Substitutions in a nanobody against a bacterial ABM domain-containing protein

The target is a bacterial ABM domain-containing protein, possibly just one domain of it: MEVFCVTVEYEGVRPSDNYTSFTLWATLEGARRALKQERKDILKKPGWSEDTIEADEDDRFSATIDEYYSESYNVTISKEPVHE

The starting nanobody, numbered sequentially rather than by an antibody scheme, is: QVQLQESGGGLVQPGGSLRLSCSASGSTSGILVMGWYRQALGKQRELVANIFSSGLINYIDSVKGRFTISRDNAKNMVYLQMNSLKPEDTAVYFCNAITVELGGNPKFYEYWGQGTQVTVSS

Every structure and outcome here reflects a prediction of the interface, not a measurement at the bench.

The first step puts S54N/P106I/F108S into the starting nanobody, and computed binding goes down sharply. In the parent, meaning the best design so far, S54 in CDR2 hydrogen bonds to target E80 and rests against target P81. In CDR3, P106 touches target M1 and A26, while F108 covers target V3, L24, W25 and A26. The variant cannot be placed reliably, so its contacts are unknown. A small, polar serine seems a poor replacement for a ring on that hydrophobic patch, but the three substitutions cannot be judged separately. None is kept.

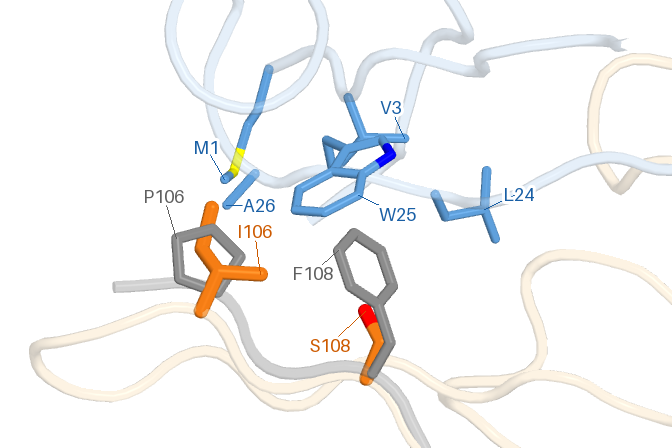
F108S and P106I, laid onto the parent's pose near target M1, V3, L24, W25 and A26, with old side chains gray, new ones orange and target residues blue. In every panel, a dashed line is a polar contact in that particular model; the description keeps to bonds found in a majority of the models.

Next, L32I/S54V/I98F/L102F is computed to be unfavorable. The parent's L32 in CDR1 leans on target L24. In CDR3, I98 meets target F22 and L24, and L102 reaches target M1, V82 and E84. Valine lacks the hydroxyl that S54 offers to target E80, and the two new rings may crowd sites occupied by aliphatic chains. With no dependable pose these remain guesses, and the parent stays.

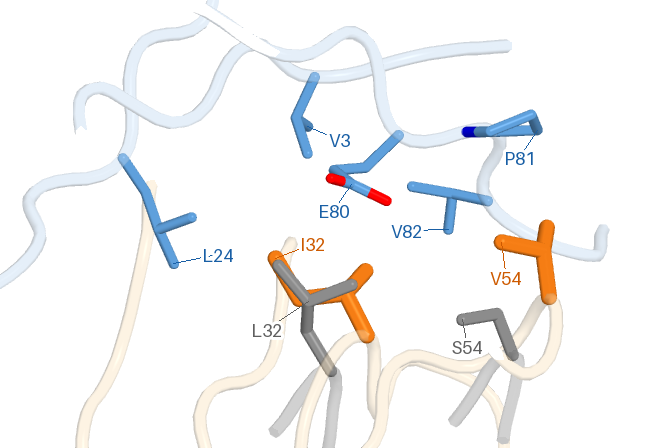
L32I and S54V beside target V3, L24, E80, P81 and V82.

With N58M alone, computed binding goes up. This CDR2 asparagine has no consistent partner, whereas methionine lies against target F22. A flexible, nonpolar chain suits an aromatic ring, which probably explains the gain. The surroundings adjust too: the binder's F52 gains contact with target F22 as V33 loses it, L56 meets target E80, and framework D61 hydrogen bonds to target N18. M58 is carried forward.

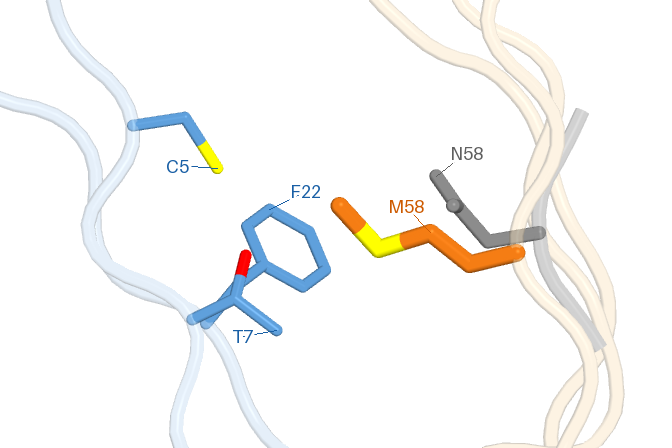
N58M with target C5, T7 and F22.

L32K/F52H/F108M is computed to be strongly unfavorable. In the new parent, L32 contacts target V3 and L24, F52 in CDR2 spans target F22, L24 and E80, and F108 still covers its patch. The step brings a charge and a more polar ring to largely hydrophobic surface while removing another ring, which plausibly costs too much packing. No convincing complex emerges, and the set is dropped.

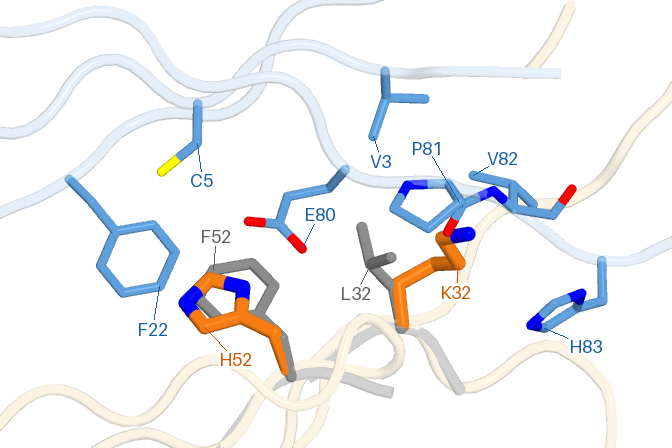
F52H and L32K, overlaid on the parent's pose among target residues including V3, C5, F22, E80 and V82.

After S53I/L56K/P106I, computed binding goes up by a large margin. S53 in CDR2 only grazes target P81, but isoleucine reaches target E84. K56 keeps the leucine's contact with target E80, adds a salt bridge to it and hydrogen bonds to target S78. I106 still touches target M1 and A26, though no longer V3. Elsewhere, L32 gains target V82 and S54 loses its hydrogen bond to target E80. Putting a positive charge beside that glutamate is an appealing explanation, although the step does not isolate it. All three substitutions enter the parent.

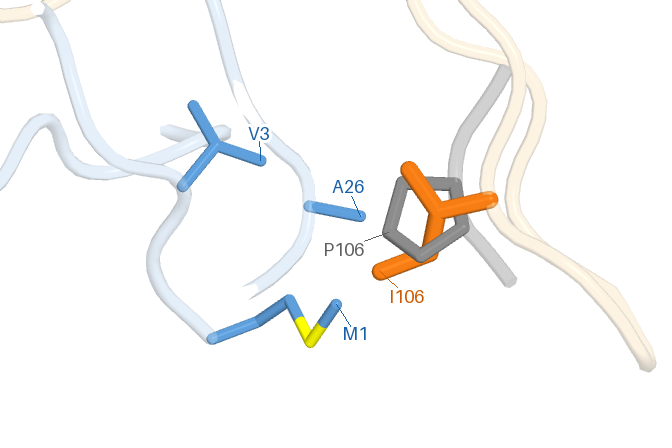
P106I next to target M1, V3 and A26.

S54R on its own is computed to be unfavorable. Serine here touches only target P81, while arginine extends along target P81, H83 and E84, and F52 picks up target L24. The added contacts do not explain the decline. The parent keeps S54.

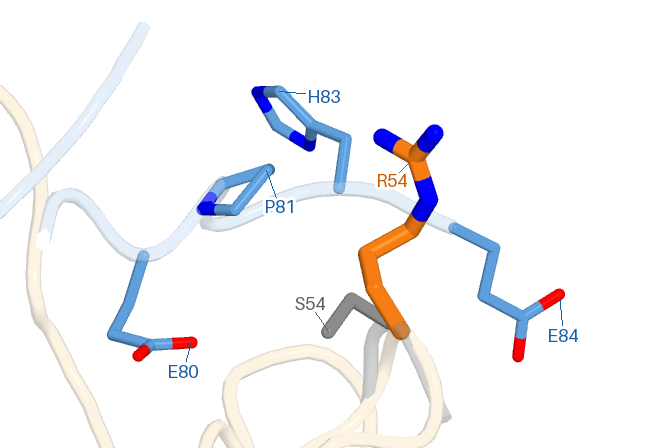
S54R alongside target E80, P81, H83 and E84.

V33I, in CDR1, sends computed binding down. Valine just brushes target L24, and the larger isoleucine presses against both F22 and L24 of the target. However, its neighbor L32 loses target V82, so the extra methyl group may nudge the loop out of a better position. V33 stays.

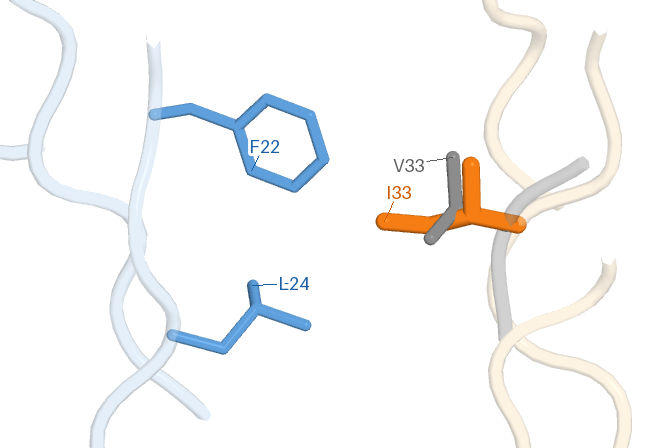
V33I with target F22 and L24.

For L32H/S54A/I106P/F108L, computed binding goes down steeply. Histidine replaces a leucine lying against target L24 and V82, alanine trims the side chain beside target P81, and position 106 returns to proline near target M1 and A26. Leucine at 108 remains hydrophobic but lacks the ring's broad face. Poorer nonpolar packing is a reasonable inference, though the variant has no trustworthy pose to confirm it. The parent is unchanged.

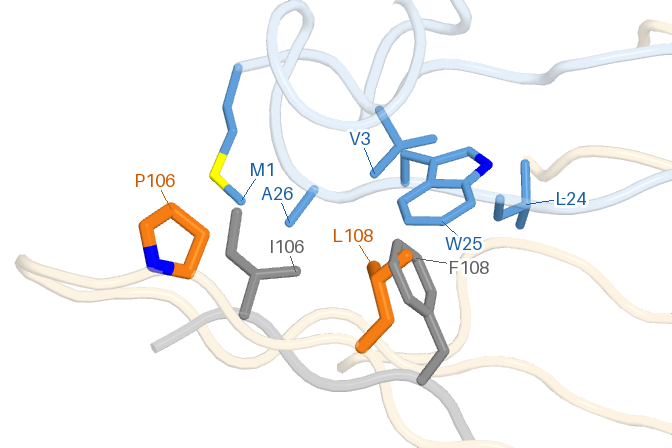
F108L and I106P near target M1, V3, L24, W25 and A26.

The combination K56S/M58H/T99V is computed to be highly unfavorable. S56 can hydrogen bond to target E80, but the lysine's salt bridge and its bond to target S78 are gone. H58 gives up the methionine's light touch on target T7 and F22, and CDR3 position 99 makes no lasting contact in either form. L32 also loses target V82, and I53 loses target E84. New contacts from F52 to target L24 and from S54 to target E80 evidently do not compensate. This fits a preference for a long, basic residue at 56, and the parent is retained.

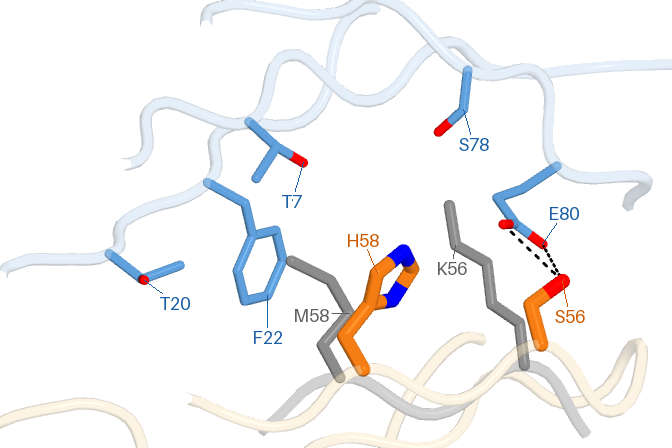
K56S and M58H with target T7, T20, F22, S78 and E80.

I31L/S54R/K56R/N105P is computed to be favorable. Positions 31 in CDR1 and 105 in CDR3 have no stable contact before or after. R56 makes the same interactions with target S78 and E80 as lysine. R54 keeps the serine's contact with target P81, reaches target E84 and hydrogen bonds to the backbone of target H83. F52 also gains target C5 and L24, and framework N73 meets target E84. Since S54R alone is unfavorable, its companions may either help seat the arginine or outweigh its cost. All four are carried forward.

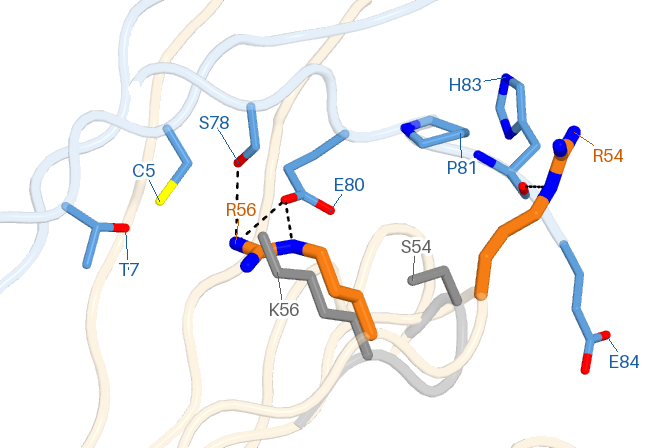
K56R and S54R among target residues including S78, E80, P81, H83 and E84.

With L32Y/R54Y/I98T/F108D, computed binding goes down a long way. Aspartate brings a negative charge to the hydrophobic patch under F108, and threonine shortens the chain that covers target F22 and L24. One tyrosine adds bulk near target L24 and V82, while the other replaces the arginine bonded to target H83. Any of these could contribute, and the prediction does not settle on a binding mode. The parent stands.

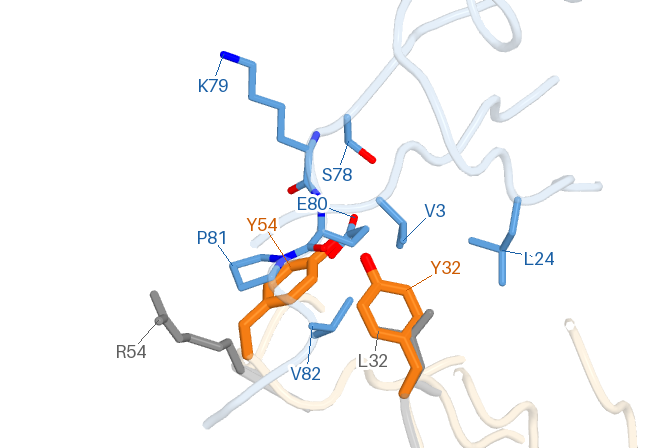
L32Y and R54Y, placed on the parent's pose near target residues including V3, L24, E80, P81 and V82.

I53R/R54N/L102Y/F108L is computed to be markedly unfavorable. Some of its contacts look attractive: R53 adds a salt bridge to target E84 and a hydrogen bond to the backbone of target V82, and Y102 touches target V82 as well as M1. But N54 trades the arginine's contacts for a hydrogen bond to target E80, and L108 falls short of target V3. The binder's L32, L47 and F52 also lose target L24, T20 and C5, respectively. The new polar bonds apparently cannot pay for the packing lost across the interface, so nothing is kept.

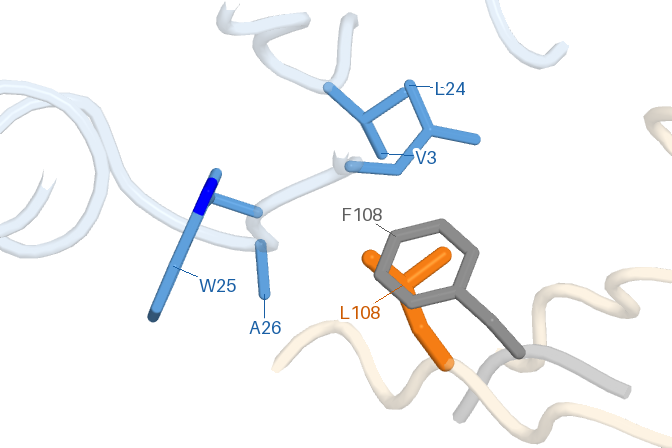
F108L with target V3, L24, W25 and A26.

Under I53V/R56K/L102F/F108Y, computed binding goes down heavily. The substitutions look conservative, yet no reliable pose remains. Lysine at 56 already serves well in an earlier parent, which shifts suspicion to the shorter chain beside target E84, the ring beside target M1, or the hydroxyl added over the patch around target W25. This step cannot distinguish them, and the parent carries on.

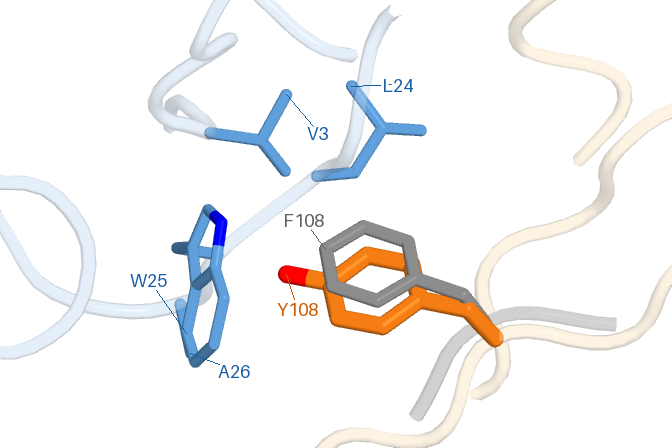
F108Y with target V3, L24, W25 and A26.

The single substitution I53A is computed to be unfavorable. Alanine loses the isoleucine's contact with target E84, and both neighbors are affected: F52 leaves target C5, and R54 loses target E84 and its bond to the backbone of target H83. I53 therefore seems to help position this stretch of CDR2, and it stays.

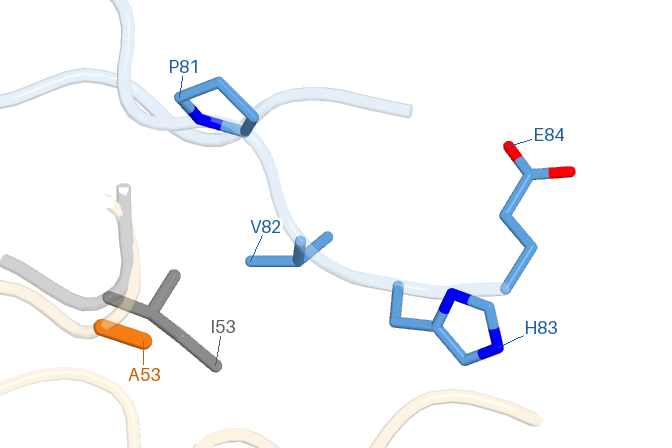
I53A beside target P81, V82, H83 and E84.

L32V/F52L/I53F takes computed binding down substantially. It shrinks the side chain on target L24 and V82, removes the ring on target C5, L24 and E80, and adds a ring by target E84. The variant has no well-defined placement and is discarded. All three positions remain hydrophobic, which suggests that size and shape matter as well.

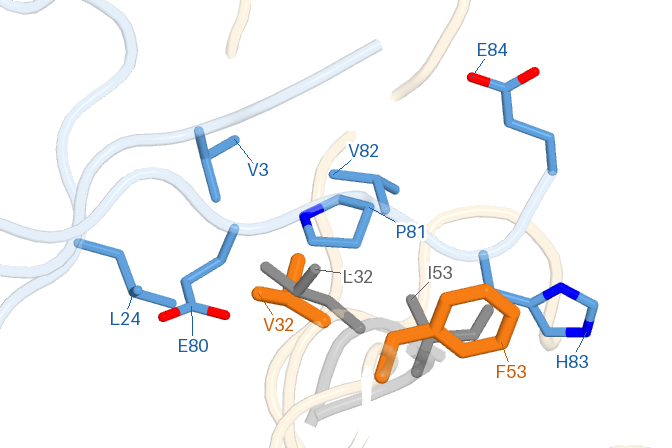
L32V and I53F among target residues including V3, L24, V82, H83 and E84.

F52N by itself is computed to be very unfavorable. Phenylalanine bridges target C5, L24 and E80, and with asparagine there the nanobody no longer has a credible pose. Here the loss can be assigned to one position, most likely because a short, polar amide cannot cover the same surface. F52 is retained.

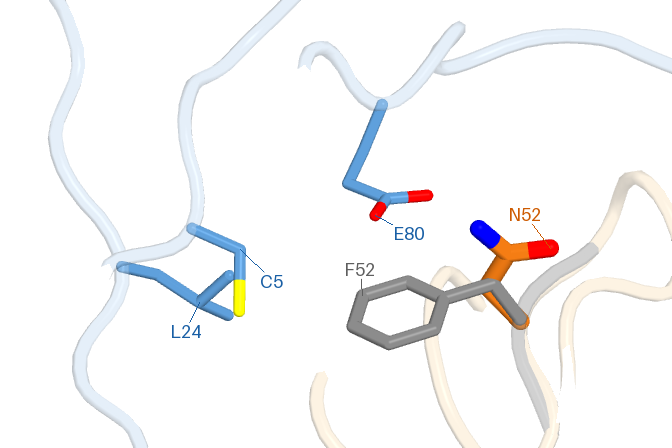
F52N, superimposed on the parent's pose with target C5, L24 and E80.

The best design overall carries I31L/S53I/S54R/L56R/N58M/N105P/P106I, has a confidently predicted interface and is computed to bind far better than the start: QVQLQESGGGLVQPGGSLRLSCSASGSTSGLLVMGWYRQALGKQRELVANIFIRGRIMYIDSVKGRFTISRDNAKNMVYLQMNSLKPEDTAVYFCNAITVELGGPIKFYEYWGQGTQVTVSS

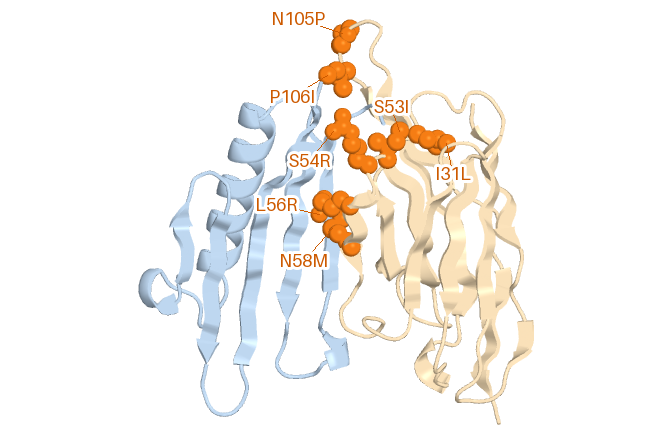
The whole final complex, with the target pale blue, the binder pale orange and side chains that differ from the start as orange spheres.

Against this target, the predictions favor closely fitted hydrophobic side chains over the strands. The clearest case is the binder's F52, on target C5, L24 and E80. Around it, F108 covers target V3, L24, W25 and A26, L32 meets target L24 and V82, and I98 meets target F22 and L24. Every step that replaces any of those three is unfavorable, although none is changed alone. Methionine is preferred to asparagine at 58, near target T7 and F22, and the aliphatic L102 and I106 sit against target M1.

Along the target's acidic C-terminal stretch, the predictions favor lysine or arginine at 56, paired with target S78 and E80, and isoleucine over alanine at 53, beside target E84. Arginine at 54 is supported only together with the substitutions that accompany it. The things to avoid are small or polar residues in place of the hydrophobic anchors, extra bulk at 33, and new hydrogen bonds or salt bridges that come at the expense of existing packing.